# Antibody Fv edits against lipoate--protein ligase

Target, lipoate--protein ligase from Candidatus Kinetoplastibacterium: MKTLHSKYKVPNGKLIIADIVIEDSLIKEIQISGDFFLEPPIVLEMINKALIGLSIQTNMQEIKTIINRAIPENTVFFGFSPESIAITILKAFTNE

Starting Fv, numbered sequentially along each chain: VH: QVQLQESGPGLVKPSQTLSLTCSFSGFSLSSSNVAVGWIRQPSGKGLEWLAYILTERRIRYNPSLKSRLTISKDTSKNQVSLKITSVTAADTAVYFCARIQSNTFAYWGQGTLVTVSS VL: DIQMTQSTSSLSASVGDRVTITCRASQRVDKMLAWYQQKPGKAVKLLIYYANKLQSGVPSRFSGSGSGTDYTLTISSLQQEDFATYFCQQSYSDPWTFGQGTKLEIK

The two are predicted to dock like this:
Amino acid sequence: MKTLHSKYKVPNGKLIIADIVIEDSLIKEIQISGDFFLEPPIVLEMINKALIGLSIQTNMQEIKTIINRAIPENTVFFGFSPESIAITILKAFTNE
Amino acid sequence: QVQLQESGPGLVKPSQTLSLTCSFSGFSLSSSNVAVGWIRQPSGKGLEWLAYILTERRIRYNPSLKSRLTISKDTSKNQVSLKITSVTAADTAVYFCARIQSNTFAYWGQGTLVTVSS
Amino acid sequence: DIQMTQSTSSLSASVGDRVTITCRASQRVDKMLAWYQQKPGKAVKLLIYYANKLQSGVPSRFSGSGSGTDYTLTISSLQQEDFATYFCQQSYSDPWTFGQGTKLEIK
């Protein structure tokens, strides 16, 4: 098991933090956090759960697709986006 | 440094409208990503969430008080306002405004006491 | 509405003690839980968000844990400045609700 951590400050936006546990080159656990606002709040945990099992060999488009499929139609991101979450996750993989 | 300051009338007569203002330093409401909420605390009692505002179209009120509450932003004055109509003694409390981050009240003002009395 | 219950309204402890304050939700709040510190004459301070994330500028002696309905705030070594009232709060569903508070008194 390997623990990864990254931060990304969205230009003119909010800070995103990713804490990731990797096992067998797959995301075993992930927690996205930061100083952003997300409505409804439960969607953040839905995103975290949807990313479990993702390979560290992933890419921007795959992460964005997983997030967009996981979130309800009425989800609102304030100061960040699925793309910025993906940037933060990929940054954690390059910092290992 | 983020700082919030409440301003209110101190004393309000029953049936009148209570108006509160939250002023900010260390950040600007003209940035589109700032959420602000209001919380109150009657003397010796717990905290009660009242409302929050993200944009003019994204406002949430406590359902038990919704019919009496109006929250608004004034970006030119860097202020958020809360109005409570038809006040009674039950509205006597310390009123706080707070900036919301990560869906929590991250930075609070000092609070302002409002007393409803004849 | 989700009711937040802090079973202890007042707790006495000495400087250096390990202190645990509990909070129970009437429904699952899935870590959408925060802890606040309130001192007389001072602004309320956020300590913990997302059940276990330490707010910037908060001393590392504060930690949070829990899941589902049961949550705890721990102070690993109580300091003189930690005399205060502590509230939990859920942001899982509207209305956002607070526990009634636990007053921590130093012996």
């Amino acid at each position: 098991m390997k623990t990864l951590h990254s931060k990304y400050k969205v230009p003119n936006g909010k800070l995103i933090i990713a804490d990731i546990v990797i096992e067998d080159s797959l995301i075993k656990e992930i927690q996205i956090s930061g100083d952003f606002f997300l409505e409804p709040p439960i969607v953040l945990e839905m995103i975290n759960k949807a990313l479990i099992g993702l390979s560290i060999q992933t890419n921007m488009q795959e992460i964005k697709t997983i997030i967009n499929r996981a979130i309800p139609e009425n989800t609102v991101f304030f100061g960040f986006s699925p793309e910025s979450i993906a940037i933060t996750i990929l940054k954690a993989f390059t910092n290992e | 440094q983020v700082q919030l300051q409440e301003s209110g009338p101190g004393l309000v007569k029953p049936s009148q409208t209570l108006s509160l203002t939250c002023s900010f330093s260390g950040f600007s409401l003209s940035s589109s990503n700032v959420a602000v909420g209001w919380i109150r605390q009657p003397s010796g009692k717990g905290l009660e969430w009242l409302a929050y505002i993200l944009t003019e179209r994204r406002i949430r009120y406590n359902p038990s008080l919704k019919s009496r509450l109006t929250i608004s932003k004034d970006t030119s004055k860097n202020q958020v306002s809360l109005k409570i109509t038809s006040v009674t003694a039950a509205d006597t409390a310390v009123y706080f405004c707070a900036r919301i981050q990560s869906n929590t009240f991250a930075y609070w003002g000092q609070g302002t006491l409002v007393t409803v009395s004849s | 509405d989700i009711q937040m219950t802090q079973s202890t309204s007042s707790l006495s402890a000495s400087v250096g003690d390990r202190v645990t304050i509990t909070c129970r939700a009437s429904q699952r709040v899935d870590k959408m839980l925060a802890w606040y510190q309130q001192k007389p004459g001072k602004a309320v301070k956020l300590l913990i968000y997302y059940a276990n994330k330490l707010q910037s500028g908060v001393p590392s002696r504060f930690s949070g844990s829990g899941s589902g309905t049961d949550y705890t705030l721990t102070i690993s070594s109580l300091q003189q400045e930690d005399f205060a009232t502590y509230f939990c709060q859920q942001s899982y569903s509207d209305p956002w609700t607070f526990g009634q508070g636990t007053k921590l008194e130093i012996k």

All structures and binding outcomes here were predicted by computer, and none was measured.

## 1. Heavy-chain R99Q and N103G, light-chain Y49L

What these edits did, basically, was sharply reduce predicted binding relative to the starting design, which remained the reference. Heavy-chain Asn103 had touched target Phe37 and Pro41 and hydrogen-bonded to the Leu38 backbone. Heavy-chain Arg99 had sat near the similarly charged target Lys14, and light-chain Tyr49 had grazed target Ser33. The mutant could not be placed reliably, and no single edit could be blamed.

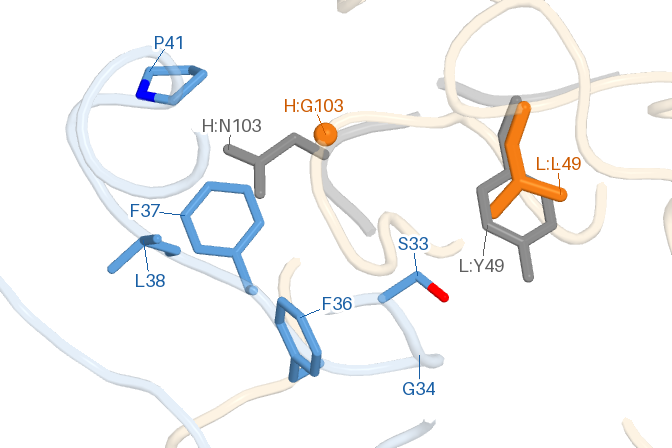
Heavy-chain N103G and light-chain Y49L overlaid on the earlier pose near target Ser33, Phe37, Leu38 and Pro41, with old side chains gray, new ones orange and target residues blue. In every panel, a dashed line is a polar contact in that particular model; the description keeps to bonds found in a majority of the models.

## 2. Heavy-chain R58F

Taken alone, the R58F mutant was predicted to bind far less tightly than the reference. Arg58, in CDR-H2, had rested against target Val76 and Phe78. Phenylalanine would seem to suit those nonpolar neighbours, so the old contacts did not explain the drop, and no dependable new structure emerged.

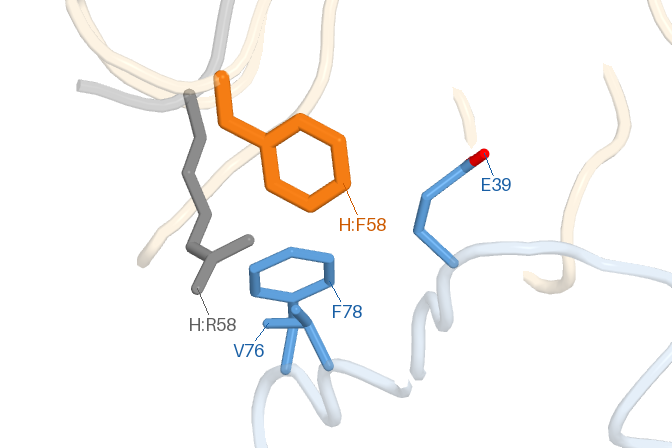
Heavy-chain R58F with target Glu39, Val76 and Phe78.

## 3. Light-chain D30Y

D30Y appeared beneficial to predicted binding, and this mutant became the reference. Asp30, in CDR-L1, had made no lasting contact, whereas tyrosine reached target Ile42. Its ring probably covered a hydrophobic side chain that the short, charged aspartate could not use. Light-chain Asn52 also gained a hydrogen bond to target Gln31, although heavy-chain contacts with target Phe78 and Pro41 were lost.

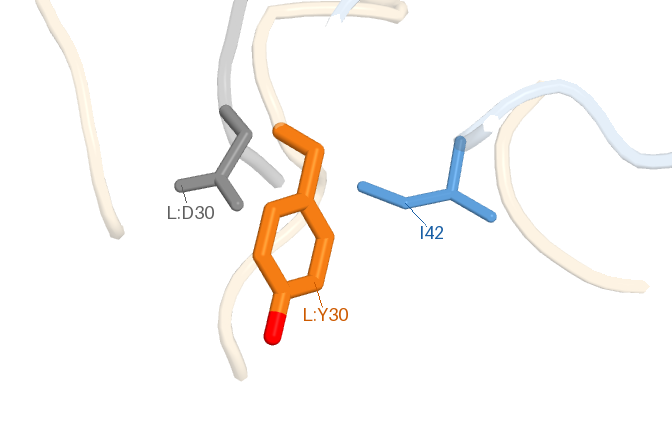
Light-chain D30Y with target Ile42.

## 4. Heavy-chain Q101M

What Q101M did was reduce modelled binding. Both side chains at this CDR-H3 position lay against target Asp35, where a polar amide was probably a better neighbour for the carboxylate than methionine. Light-chain Lys53 also lost touch with target Ser33.

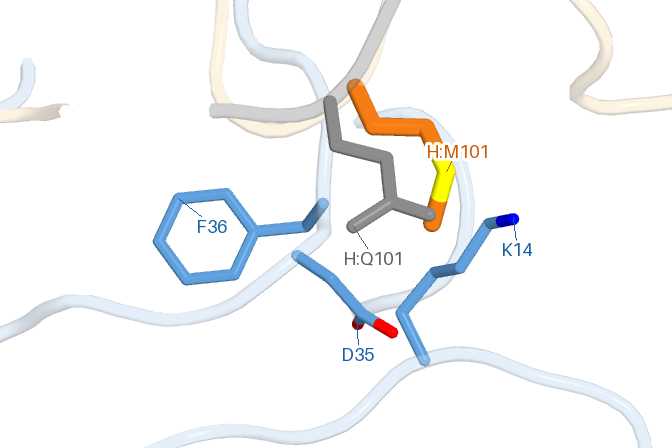
Heavy-chain Q101M with target Lys14, Asp35 and Phe36.

## 5. Heavy-chain R60G

On its own, R60G was expected to leave the Fv binding much less tightly than the reference. Arg60, in CDR-H2, had formed a salt bridge with target Glu39. Glycine could not supply that charge pairing, which may be why the mutant found no convincing position on the target.

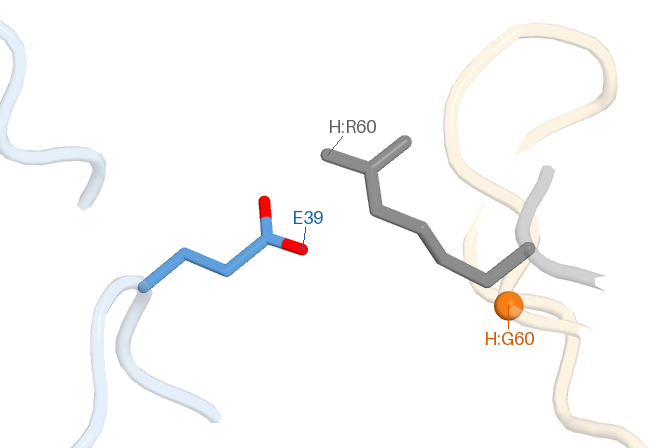
Heavy-chain R60G with target Glu39.

## 6. Heavy-chain L54G

L54G appeared highly detrimental to computed binding. Leu54, in CDR-H2, had nestled against target Phe37 and Phe78. The mutant's placement was uncertain, but removing the side chain presumably left a gap beside these aromatic rings.

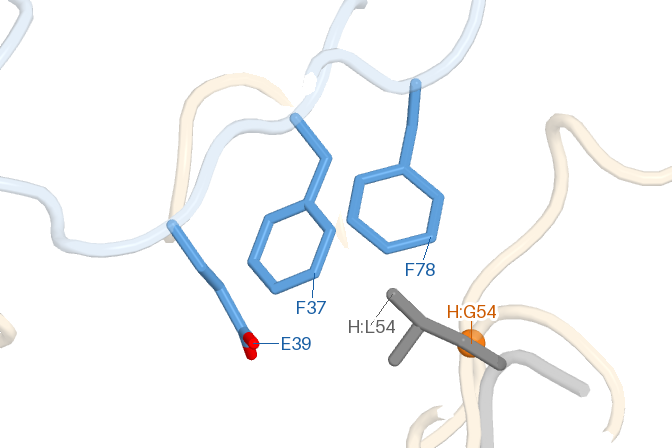
Heavy-chain L54G with target Phe37, Glu39 and Phe78.

## 7. Light-chain Y92M

In essence, Y92M boosted predicted binding, and it joined D30Y in the reference. Tyr92, in CDR-L3, had touched only target Ile42, while methionine touched Pro41 as well. A flexible nonpolar chain probably followed this helical surface more closely than a rigid ring.

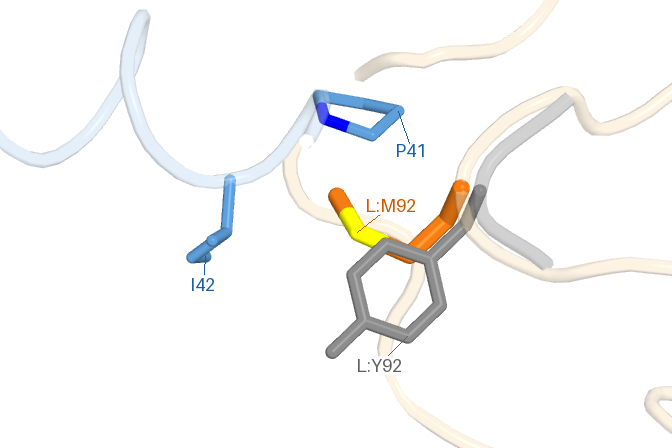
Light-chain Y92M with target Pro41 and Ile42.

## 8. Heavy-chain L54R

Taken alone, the L54R mutant was predicted to bind far more weakly than the reference, and it yielded no trustworthy complex. Arginine brought a charge to the place where leucine had met target Phe37 and Phe78. Together with the glycine result, this suggested a need for hydrophobic bulk.

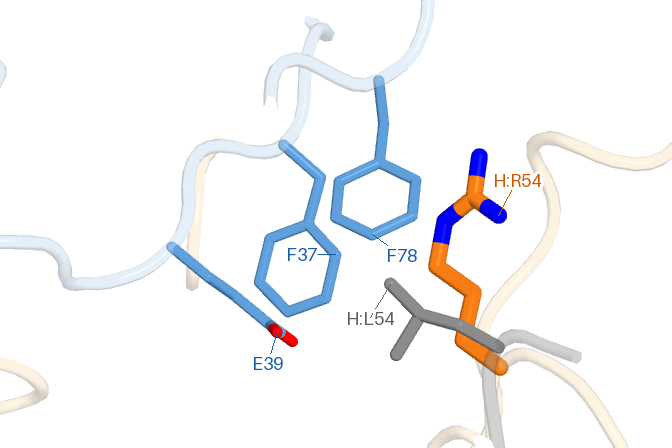
Heavy-chain L54R with target Phe37, Glu39 and Phe78.

## 9. Heavy-chain N33L and R58F, light-chain K31R

The combination appeared inconsequential for predicted binding and was not kept. Heavy-chain Leu33, in CDR-H1, retained asparagine's contacts with target Phe78 and Gly79 and hydrogen-bonded through its backbone to Lys14. Heavy-chain Phe58 lay against target Phe37, Glu39 and Phe78, giving up the Glu39 salt bridge that arginine made in this reference. Light-chain Arg31 gained a salt bridge to target Glu45. Gains and losses may have cancelled.

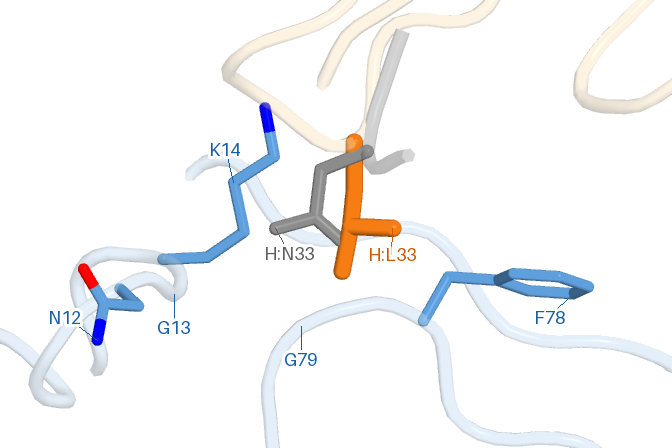
Heavy-chain N33L with target Lys14, Phe78 and Gly79.

## 10. Light-chain K31R

What K31R did, basically, was leave modelled binding as it was, so the reference stood. Lys31, in CDR-L1, had lacked a steady partner, and arginine again paired with target Glu45. The cost of stripping water from the charges may have offset their attraction.

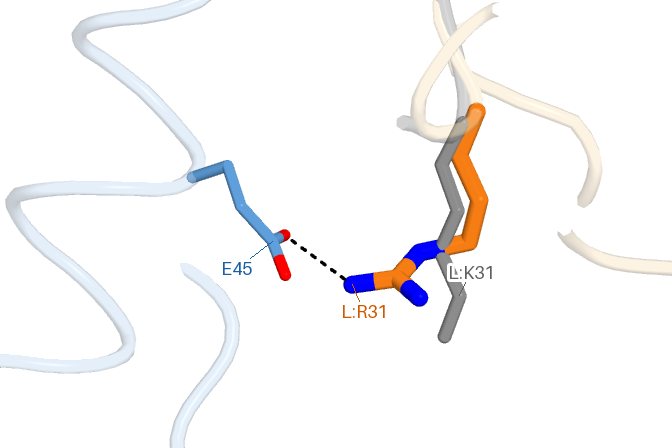
Light-chain K31R with target Glu45.

## 11. Heavy-chain R58F

Made alone in the updated reference, R58F was predicted to loosen binding. Arginine's salt bridge to target Glu39 and contact with Val76 gave way to ring contacts with Phe37, Glu39 and Phe78. Heavy-chain Tyr52 also lost its hydrogen bond to target Glu39. The added packing apparently did not repay the loss of polar partners, and the companion edits in mutant 9 seemed to have compensated.

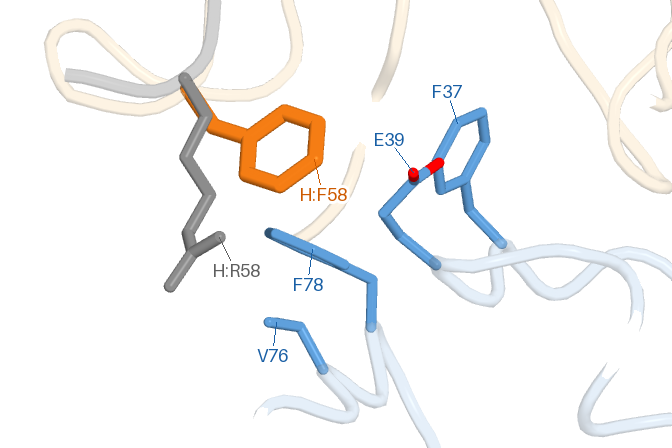
Heavy-chain R58F with target Phe37, Glu39, Val76 and Phe78.

## 12. Heavy-chain N103V

N103V appeared severely detrimental to predicted binding. Asn103, in CDR-H3, had leaned on target Phe37 and hydrogen-bonded to the Leu38 backbone. Valine's branched, nonpolar side chain could not make such a bond, a plausible reason why no reliable complex emerged.

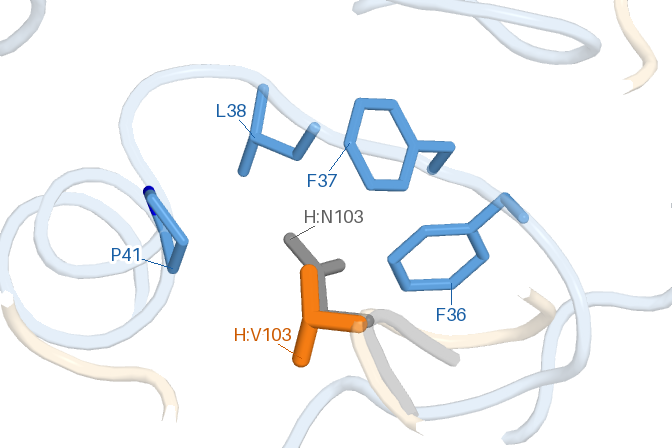
Heavy-chain N103V with target Phe36, Phe37, Leu38 and Pro41.

## 13. Light-chain M92F

What M92F did was reduce computed binding. Phenylalanine kept the contact with target Ile42 but lost Pro41, resembling the original tyrosine. With both aromatic residues trailing methionine, shape and flexibility seemed to matter more than hydrophobicity alone.

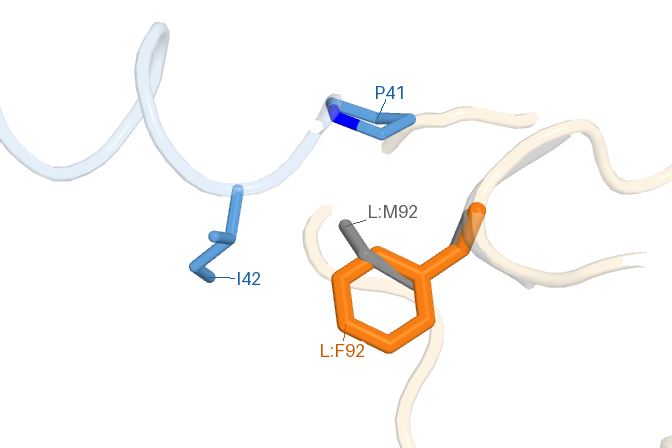
Light-chain M92F with target Pro41 and Ile42.

## 14. Heavy-chain R58F, S102G and N103R

Taken as a whole, this mutant was expected to bind far less tightly than the reference. Heavy-chain Ser102 had hydrogen-bonded to the backbone of target Gly34 and Phe36, whereas glycine bonded to that of Asp35. Heavy-chain Arg103 kept the bond to target Leu38 and formed a salt bridge with Glu39, just as R58F removed one. Heavy-chain Ile100 lost contact with target Phe37. CDR-H3 may have shifted, though the edits' shares could not be separated.

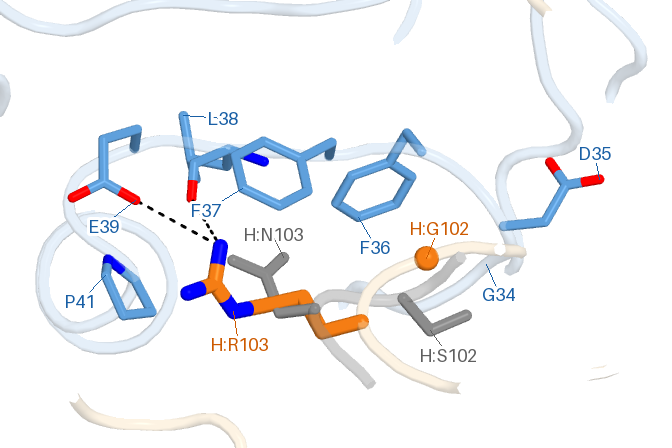
Heavy-chain N103R and S102G with target Gly34, Asp35, Phe36, Leu38 and Glu39.

## 15. Heavy-chain N33L and R58F, light-chain M32W

These edits appeared beneficial to predicted binding, and all three entered the reference. Light-chain Trp32, in CDR-L1, preserved methionine's packing against target Pro41 and Leu44 and added a hydrogen bond to the Pro41 backbone. Heavy-chain Leu33 touched target Gly13 and bonded through its backbone to Lys14, leaving Phe78 and Gly79. Heavy-chain Phe58 rested on target Glu39 and Val76 without arginine's salt bridge.

Mutant 9 had carried the same heavy-chain edits without a gain. That pointed toward tryptophan, with its broad ring and hydrogen-bond donor, but M32W was never tried alone.

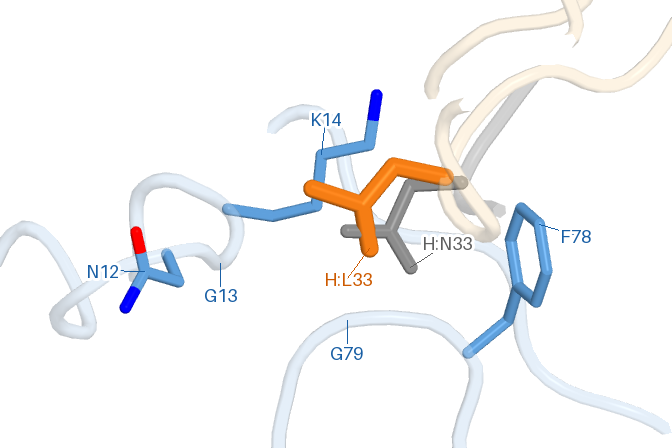
Heavy-chain N33L with target Gly13, Lys14, Phe78 and Gly79.

## 16. Heavy-chain R99K

Basically, R99K left predicted binding where it was, and it was not adopted. Arg99, in CDR-H3, had been close to the positive charge of target Lys14, while lysine made no persistent contact. Any repulsion relieved was probably small.

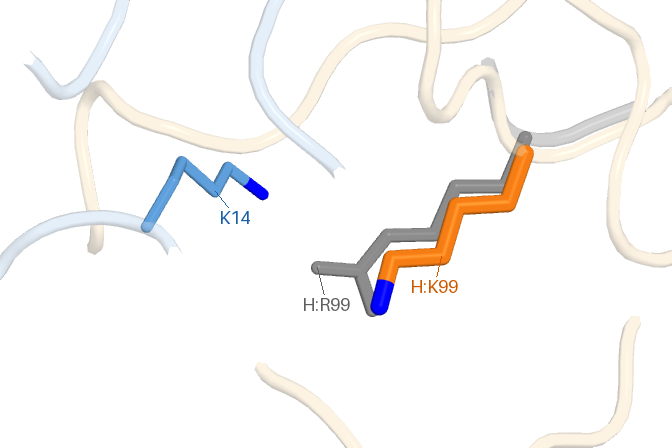
Heavy-chain R99K with target Lys14.

## 17. Heavy-chain A35P, Q101R and N103R

Taken together, these edits were predicted to give weaker binding than the reference. Heavy-chain Pro35, in CDR-H1, lost alanine's glancing contact with target Phe78, and heavy-chain Arg101 stayed against target Asp35. Heavy-chain Arg103 gained a salt bridge to target Glu39 but lacked asparagine's bond to Leu38, and the backbone bond between heavy-chain Ser102 and target Phe36 disappeared. The lost hydrogen bonds may have outweighed the new charge pair.

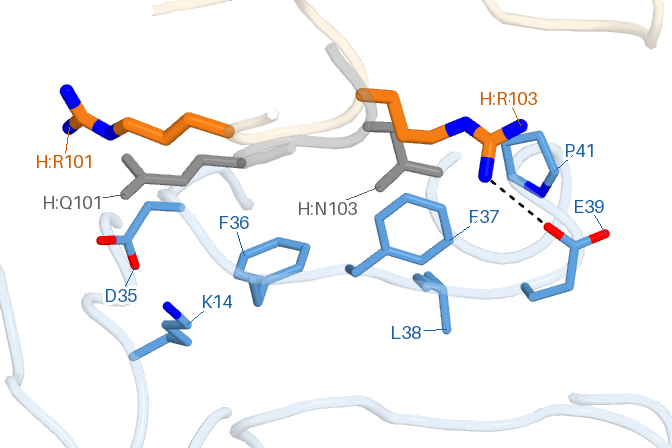
Heavy-chain N103R and Q101R with target Asp35, Phe37, Leu38 and Glu39.

## 18. Light-chain Y50M

Y50M appeared to make little difference to modelled binding, and the reference was unchanged. Tyr50, in CDR-L2, had touched target Gln31 and Leu44, while methionine touched Ser33 and Leu44. Light-chain Lys31 lost its hydrogen bond to target Gln31. Either side chain apparently covered target Leu44 adequately.

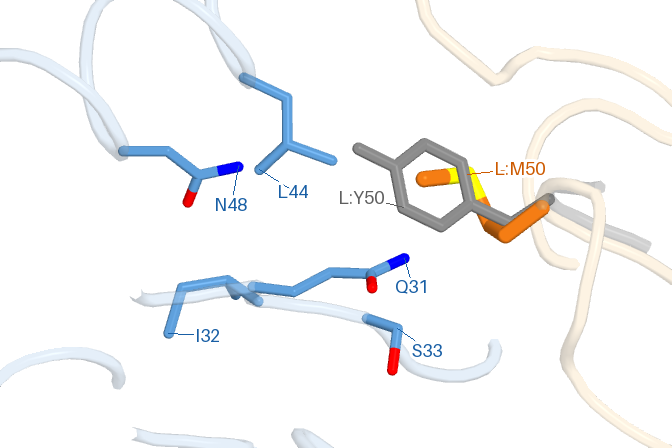
Light-chain Y50M with target Gln31, Ser33 and Leu44.

## Final design and target preferences

Mutant 15 was the best overall, with far better predicted binding than the start. It carried heavy-chain N33L and R58F and light-chain D30Y, M32W and Y92M.

Final Fv: VH: QVQLQESGPGLVKPSQTLSLTCSFSGFSLSSSLVAVGWIRQPSGKGLEWLAYILTERFIRYNPSLKSRLTISKDTSKNQVSLKITSVTAADTAVYFCARIQSNTFAYWGQGTLVTVSS VL: DIQMTQSTSSLSASVGDRVTITCRASQRVYKWLAWYQQKPGKAVKLLIYYANKLQSGVPSRFSGSGSGTDYTLTISSLQQEDFATYFCQQSMSDPWTFGQGTKLEIK

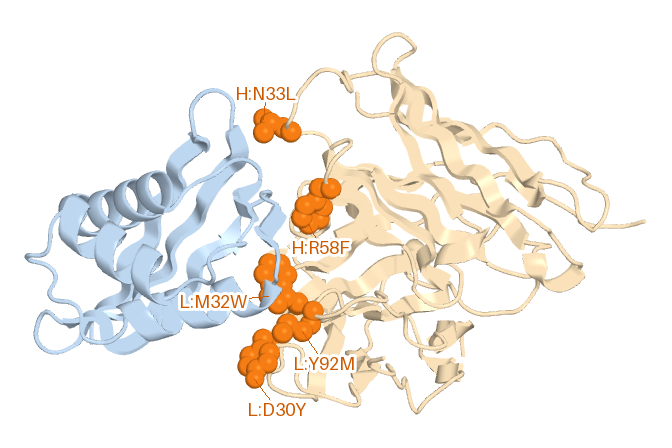
The final complex, with the target pale blue, the Fv pale orange and side chains that differ from the start as orange spheres.

On the heavy chain, the predictions favored hydrophobic Leu54 against target Phe37 and Phe78, and polar CDR-H3 residues along the target stretch from Gly34 to Leu38. Heavy-chain Gln101 sat beside target Asp35, while heavy-chain Ser102 and Asn103 hydrogen-bonded to the target backbone. Heavy-chain Arg60 mattered when tested, although its salt bridge was not among the final contacts.

On the light chain, they favored covering the target helix at Pro41, Ile42 and Leu44, using aromatic Tyr30, flexible nonpolar Met92 and probably the hydrogen-bonding ring of Trp32. Light-chain position 50 accepted tyrosine or methionine.

They disfavored glycine or arginine at heavy-chain position 54, nonpolar replacements at heavy-chain 101 and 103, and aromatic rings at light-chain 92. Heavy-chain R58F was tolerated only alongside certain other edits. No mutant whose edited residue formed a new salt bridge improved predicted binding, so the predictions favored close packing and intact backbone hydrogen bonds over extra charge pairs.